# Substitutions in a nanobody against a YdhG-like protein

Our target is a YdhG-like domain-containing protein from Micrococcaceae.

Target sequence: MSVKQPAMSPSEMPVAEVLSRAPGTRRDEAEQLLALFQEITGLPPVVWAERIIGFGDYEYRYDSGHSGHAPLMAFAPGSAKHTIYLQSDFAVKWPELLGALGPHKASKACLYLGRLSKVNLEALRELLAASYALALTEAGQ

Starting nanobody, numbered sequentially along the chain: DVQLVESGGGLVQPGGSLRLSCAASESISILYTMAWYRQGPGEQRELVAVILPPDETKYADSVKGRFTISRDNAKNMVYLLMSNLRPEDTAVYYCNRIIPGPWGQGTQVTVSS

Computed backbone of the complex, before any changes:
């Protein structure tokens, strides 16, 4: 039996509190990501799970009858790396964008970035834009 | 600054067809996500179609099966072919990259009932 993680929910935690946890230059990078995500989505940031800065809020439903909410796109700043939450299989869907990105690691739905100064920001912007566009079309009617 | 100019709108009867065009002032990379939006009278602007890199397309449920987005990168053009138009498709149509940026003037589509 597969157990889905409990649905995350949005909170009233200040975004600044999450940003303040990032040490040194990681805070500057987290603020850079915040600005980039706001630019792409046009949406206010909201904290999820006390660590994730999410953009948008859509309801999903499983065939089992379980439902929940998720951000359309999100990131979590960290001390060693930043985690960006994207549409599943983004690396398979957009291999040219991943190839242009610079240093990274990717899982099924997470992109991990080390130093933003080493990342091709134009490629990152377009990857985020593609993931967000897909999320919008799958979330909306 | 990339300028996007929409054209091809007009007055059409229900069931009719139109092809909208979006001309870019600069090269449109095949790696860009391009979109069509619309805003009806008294309504919020809504996304109707996207073309994702390299050429995957997605549509709002309200237009699926009736609208087709495409692009011609050699001409710096994005298109929206609209068929079987309905009165509720009446709106100003805008082309943009998916990132909210400067909106063009749009092109008016009016479907008379």
């Amino acid at each position: 039996m597969s157990v889905k993680q409990p649905a995350m929910s949005p909170s009233e935690m200040p975004v600044a509190e999450v940003l303040s946890r990032a040490p040194g230059t990681r805070r500057d990078e987290a603020e850079q990501l915040l600005a980039l995500f706001q630019e792409i989505t046009g949406l206010p940031p909201v904290v999820w799970a006390e660590r994730i800065i999410g953009f948008g809020d859509y309801e999903y439903r499983y065939d089992s009858g379980h439902s929940g909410h998720a951000p359309l796109m999100a990131f979590a700043p960290g001390s060693a790396k930043h985690t960006i939450y994207l549409q599943s299989d983004f690396a398979v869907k957009w291999p040219e964008l991943l190839g242009a990105l610079g240093p990274h690691k990717a899982s099924k739905a997470c992109l991990y970035l080390g130093r933003l100064s080493k990342v091709n920001l134009e490629a990152l912007r377009e990857l985020l834009a593609a993931s967000y566009a897909l999320a919008l079309t799958e979330a909306g009617q | 600054d990339v300028q996007l100019v929409e054209s091809g709108g007009g007055l059409v009867q229900p069931g009719g067809s139109l092809r909208l065009s979006c001309a870019a002032s600069e090269s449109i990379s095949i790696l860009y996500t391009m979109a069509w939006y619309r805003q009806g009278p008294g309504e919020q602007r809504e996304l109707v179609a996207v073309i994702l890199p390299p050429d995957e397309t997605k549509y709002a449920d309200s237009v699926k099966g009736r609208f087709t987005i495409s692009r011609d990168n050699a001409k710096n053009m994005v298109y929206l072919l609209m068929s079987n138009l309905r009165p509720e498709d009446t709106a100003v149509y805008y082309c943009n990259r998916i990132i909210p940026g400067p909106w063009g003037q749009g092109t008016q589509v009016t479907v008379s009932s």

Every structure and binding effect we discuss is a prediction, and none has been measured.

## P100N

We begin in the nanobody's CDR3, where Pro100 rests against the target's Ile40. Grafting P100N onto the starting design improves its predicted grip, so we keep it.

Asn100 forms a backbone-to-backbone hydrogen bond with the target's Glu39 and lies against Gly42, while the neighboring binder residue, Ile99, leaves the target's Arg125 and Ala129. Proline restricts the backbone and has no amide hydrogen to donate, so replacing it may let the loop settle more comfortably.

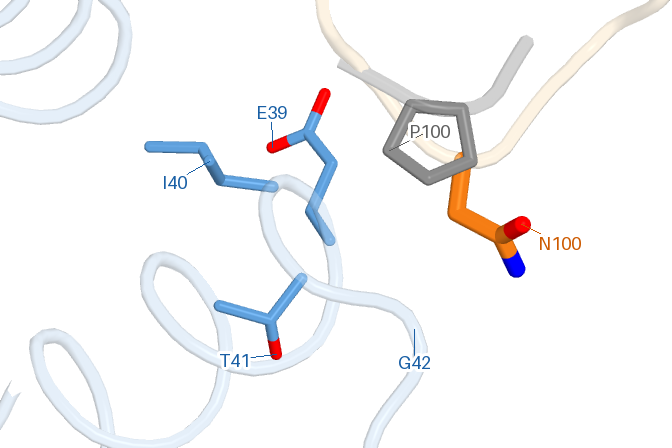
P100N beside target Glu39, Ile40, Thr41 and Gly42, with the old side chain in gray, the new one in orange and target residues in blue. The close-ups each come from a single predicted structure, whose polar contacts are dashed; the discussion ignores those that don't recur across predictions.

## I99G

Next door, the binder's Ile99 now only grazes the target's Glu39 and Ile40. Predicted affinity following I99G turns out higher, and we carry this forward too.

Gly99 brushes the same residues and Arg125, and the binder's Thr33 gains contact with the target's Ala130. Yet Asn100 loses its new contacts, and the binder's Asp61 leaves the target's Gln141. The contacts hardly explain the gain; perhaps the loop benefits from shedding an underused, bulky side chain.

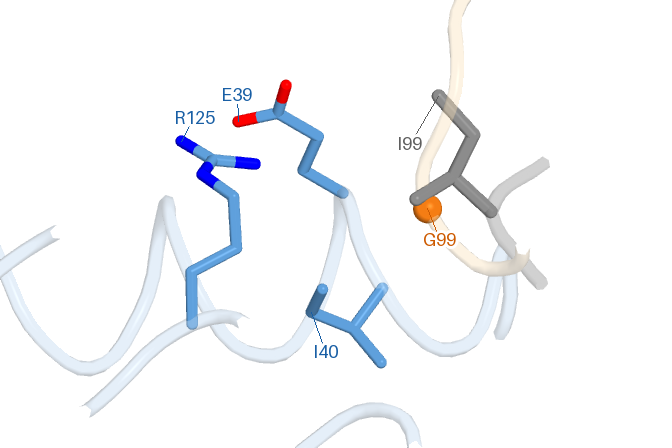
I99G with target Glu39, Ile40 and Arg125.

## T33K

Over in CDR1, Thr33 sits against the target's helical Ala129 and Ala130. Against the best design so far, T33K is predicted to bind far worse, so threonine stays.

There is no reliable bound structure to inspect. Most likely, a long, charged lysine finds neither room nor a partner against these small, nonpolar residues.

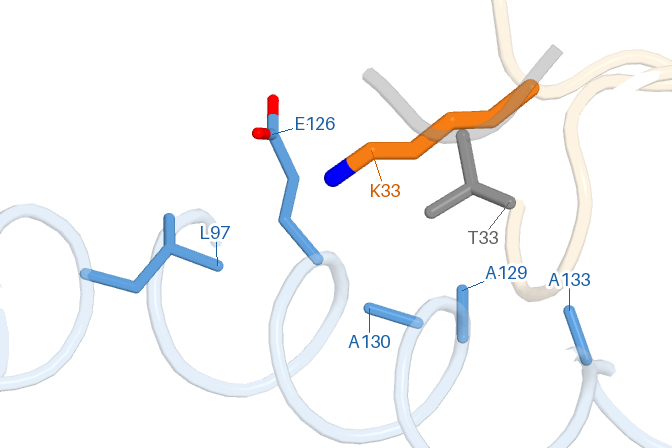
T33K with target Leu97, Glu126, Ala129, Ala130 and Ala133.

## I30R

Also in CDR1, Ile30 has no lasting contact with the target. We try I30R, and modelled binding rises. This becomes the best design so far.

Arg30 forms a salt bridge with the target's Glu96, and the binder's Asp61 returns to Gln141. The charge pairing may help, as may removing a hydrophobic side chain that had nothing to lean on.

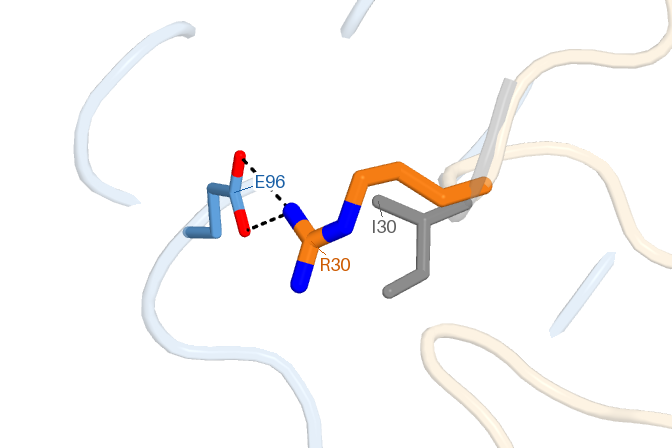
I30R with target Glu96.

## R30S

Now R30S puts a small polar residue in place of the arginine paired with the target's Glu96. The computed verdict is about the same, and we stay with arginine.

Ser30 makes no steady contact, so the salt bridge appears dispensable. What serine and arginine share is a liking for water, which may be what counts here.

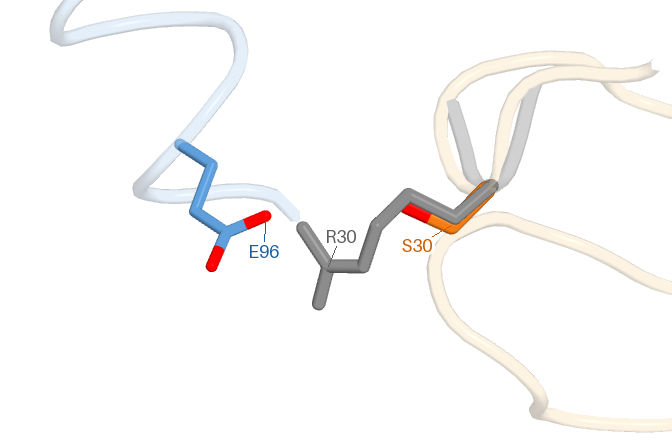
R30S with target Glu96.

## P53Y

In CDR2, Pro53 hydrogen-bonds through its backbone to the target's loop residue Trp94 and, in the best design so far, nestles against Ala130. Introducing P53Y greatly loosens the predicted grip, so proline stays.

Tyr53 merely skims the target's Lys93, Trp94 and Glu96. The hydrogen bond and Ala130 contact disappear, and the binder's Thr33 leaves Ala129. The aromatic ring is probably too large for this spot.

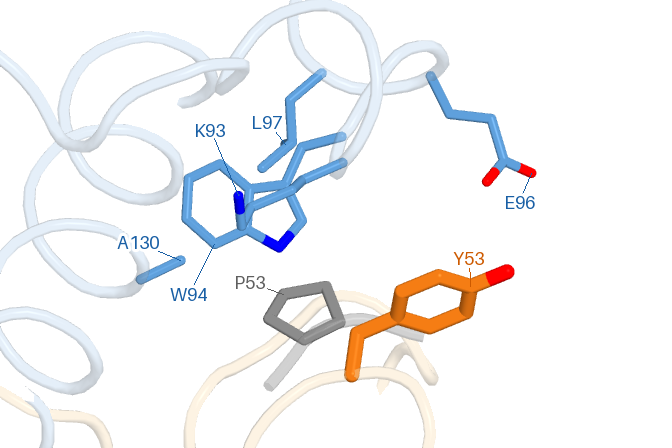
P53Y with target Lys93, Trp94, Glu96, Leu97 and Ala130.

## Y32W

Back in CDR1, Tyr32 leans on the target's Glu126. Expected affinity after Y32W is essentially unchanged, and we retain tyrosine.

Trp32 leans on the same glutamate. Either aromatic side chain seems adequate, and the larger one finds no additional partner.

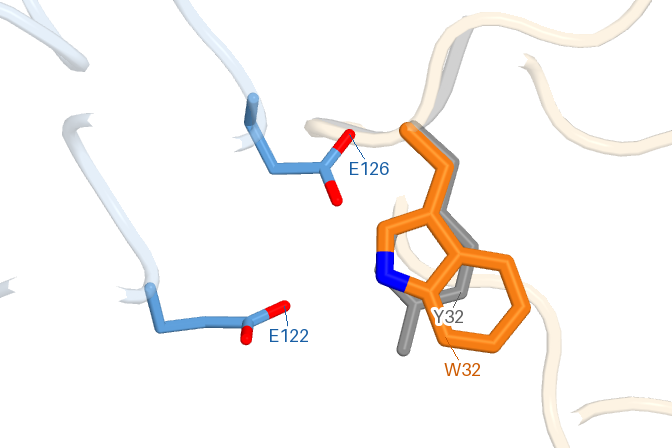
Y32W with target Glu122 and Glu126.

## L52Q

Leu52, in CDR2, covers the target's Ala130 and Leu134. Compared with the best design so far, L52Q comes out worse in the prediction and is set aside.

Gln52 still touches Ala130 and hydrogen-bonds to its backbone, but loses Leu134. Elsewhere on the binder, Val50 reaches the target's Ala133, while Pro53 leaves Ala130 and Asp61 leaves Gln141. A new hydrogen bond apparently cannot replace leucine's fit on this hydrophobic stretch of helix.

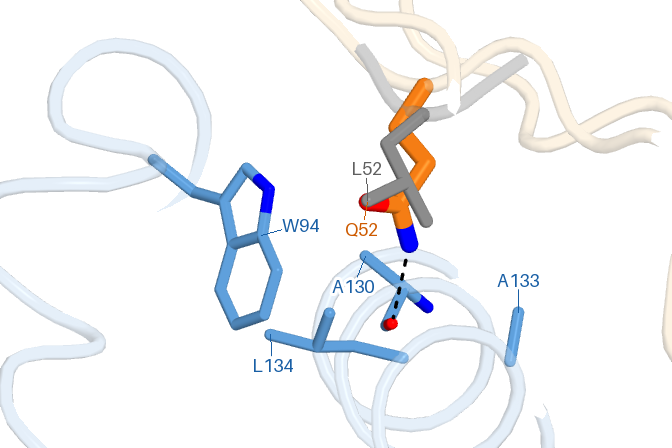
L52Q with target Trp94, Ala130, Ala133 and Leu134.

## P53A

We return to the binder's Pro53, with its hydrogen bond to Trp94 and its contact with Ala130. With P53A, modelled binding drops sharply, and we keep proline.

Ala53 preserves the hydrogen bond but loses Ala130. So excess bulk cannot be the whole story at this position. Proline's ring probably supplies both a close fit and a constraint on the loop's shape.

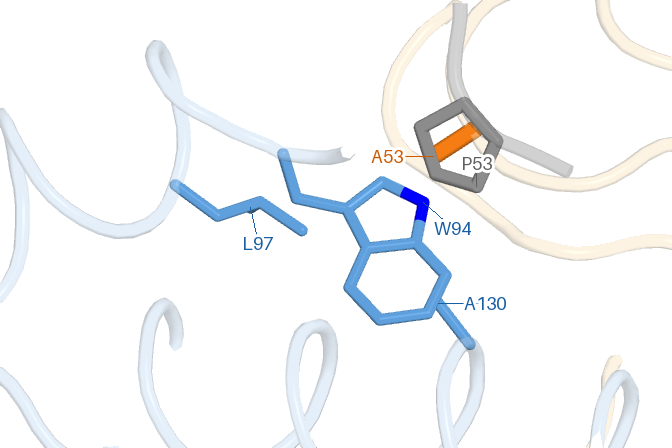
P53A with target Trp94, Leu97 and Ala130.

## I98V

In CDR3, Ile98 lies across the target's Ala129 and Ala133. For I98V, the prediction is no real difference, and isoleucine remains.

Val98, shorter by a carbon, holds Ala129 but no longer reaches Ala133. A branched hydrophobic residue seems sufficient even without that extra reach.

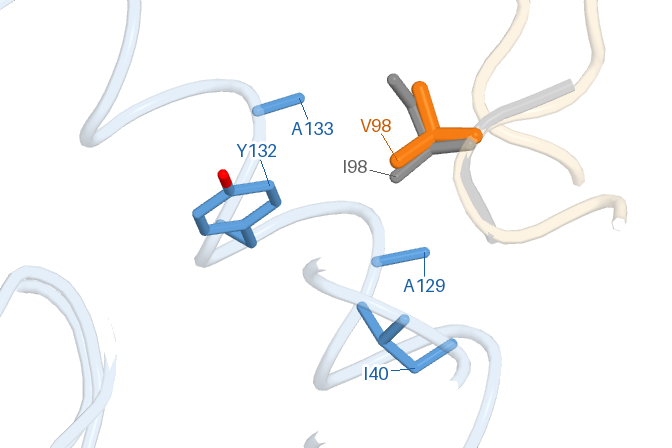
I98V with target Ile40, Ala129, Tyr132 and Ala133.

## R30M

Consider again the binder's Arg30 and its salt bridge to Glu96. Putting R30M into the best design so far weakens its predicted hold, so arginine stays.

Met30 finds no stable partner. The binder's Leu31 also loses the target's Glu96, and Asp61 loses Gln141. Serine gave up the salt bridge without a penalty, so the likelier problem is hydrophobicity, which methionine shares with the original isoleucine.

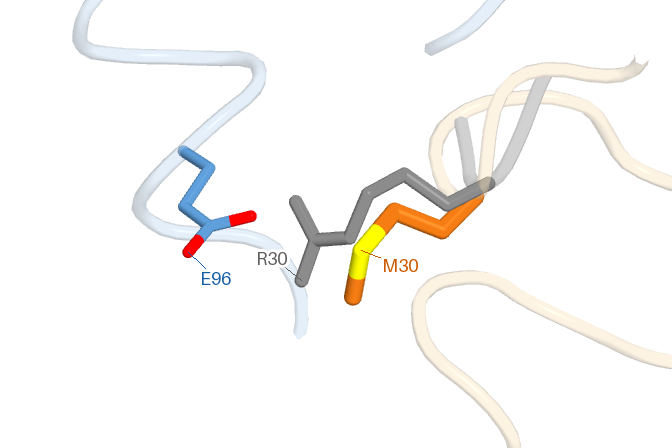
R30M with target Glu96.

## L52G

L52G removes the CDR2 side chain that covers the target's Ala130 and Leu134. Computed affinity turns out lower, and we keep leucine.

Gly52 has no persistent contact. As with glutamine, the binder's Val50 picks up Ala133 while Pro53 loses Ala130. Both results suggest that leucine provides hydrophobic contact and helps seat its neighbor.

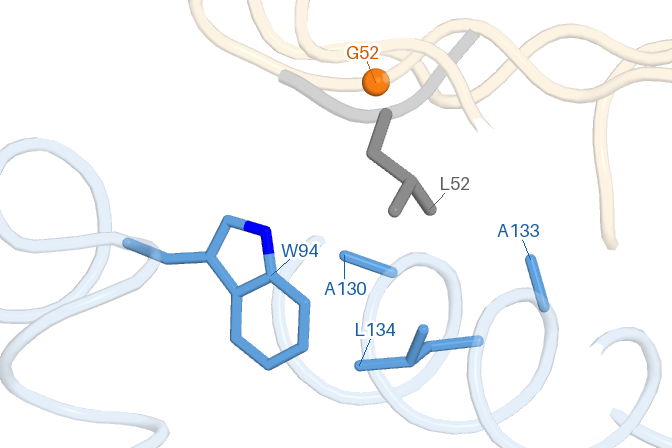
L52G with target Trp94, Ala130, Ala133 and Leu134.

## T33V

In the best design so far, CDR1's Thr33 touches the target's Ala129. T33V swaps its hydroxyl for a methyl group and is predicted to bind worse, so we leave it behind.

Val33 touches both Ala129 and Ala130 and makes a backbone hydrogen bond to the target's Glu126. The binder's Val50 gains Ala133, but Pro53 again loses Ala130. The local gains do not explain the result; a shift in how CDR2 sits might.

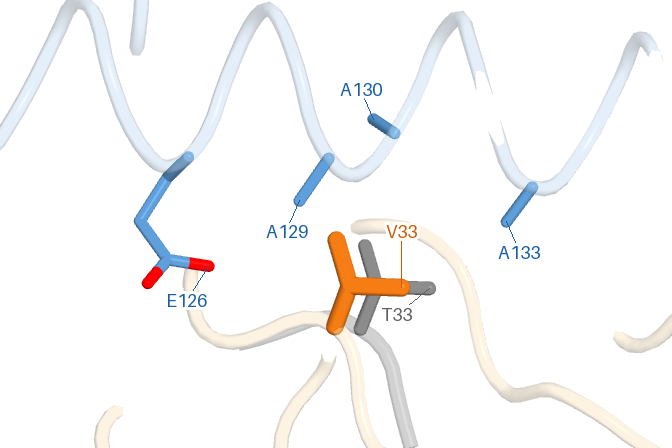
T33V with target Glu126, Ala129, Ala130 and Ala133.

## G101S

Gly101, in CDR3, makes no regular contact with the target. We try G101S, and modelled binding holds roughly steady, so glycine stays.

Ser101 does not engage the target either. A small addition away from the interface seems to matter little.

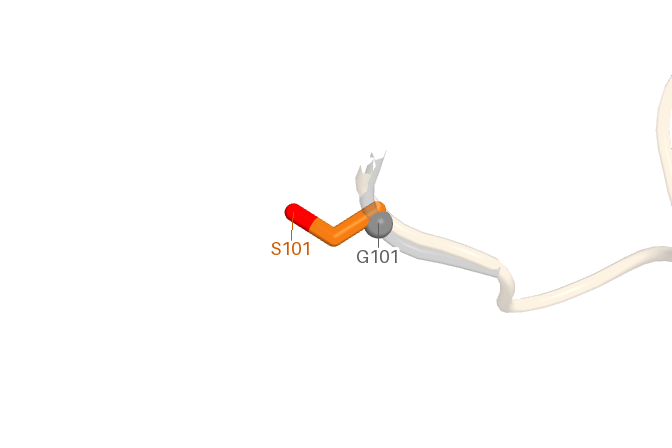
G101S, with no target residue close enough to be drawn.

## P53F

P53F places an aromatic ring where the binder's Pro53 meets the target's Trp94 and Ala130. The computed verdict is far worse, and proline remains.

Phe53 rests on the target's Glu96 instead, without the Trp94 hydrogen bond, and the binder's Leu52 loses Leu134. Asn100 regains its contacts with the target's Glu39 and Gly42, evidently without compensating. Tyrosine, alanine and phenylalanine all give up Ala130, which points to proline's particular shape.

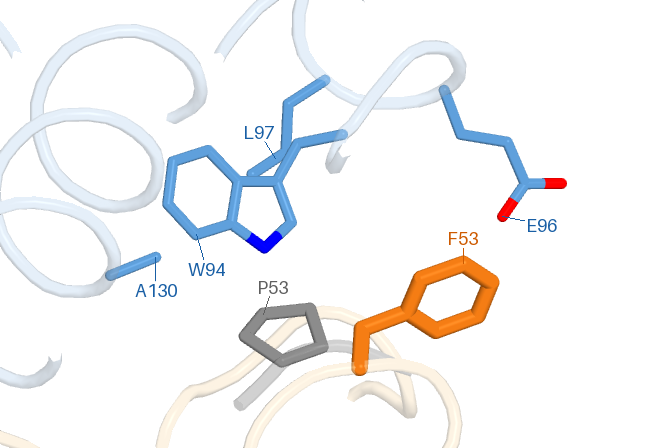
P53F with target Trp94, Glu96, Leu97 and Ala130.

## What this target wants

The best design overall carries I30R+I99G+P100N. It is predicted to bind far better than the starting nanobody, with a confidently modelled interface.

Final sequence: DVQLVESGGGLVQPGGSLRLSCAASESISRLYTMAWYRQGPGEQRELVAVILPPDETKYADSVKGRFTISRDNAKNMVYLLMSNLRPEDTAVYYCNRIGNGPWGQGTQVTVSS

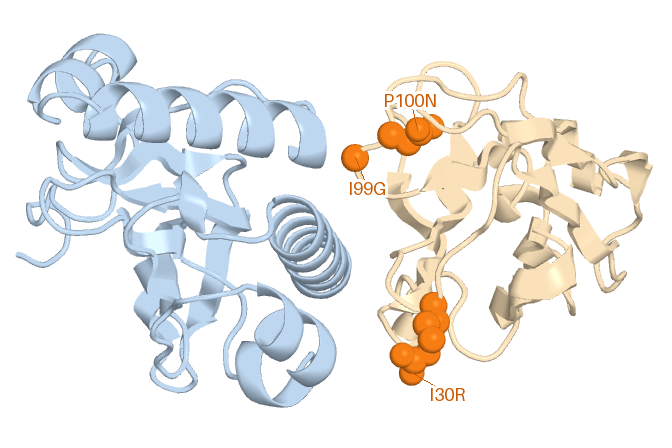
The final complex, with the target in pale blue, the binder in pale orange and side chains that differ from the start as orange spheres.

The predictions favor a close fit along the target's helix through Ala129, Ala130, Ala133 and Leu134. On the binder, that means proline at 53, also bonded to the target's Trp94, leucine at 52, threonine at 33, and isoleucine or valine at 98.

Around this core, they favor a polar residue at binder position 30 and accept either tyrosine or tryptophan at 32. In CDR3 they prefer asparagine at 100 and glycine at 99, whose backbone hydrogen-bonds to the target's Arg125 in the final model.

Several binder residues contribute contacts but were never varied. Arg97 pairs with the target's Glu126, despite lying near the like-charged Arg125. Leu31 meets Glu96 and Leu97, Lys58 meets Leu134 and Thr137, and the framework's Leu47 and Asp61 meet Leu136 and Gln141, respectively.

The predictions argue most strongly against replacing Pro53 or putting lysine at 33. They also disfavor valine at 33, glutamine or glycine at 52, and hydrophobic side chains at 30, even where the substitution brings a new hydrogen bond, as Val33 and Gln52 do.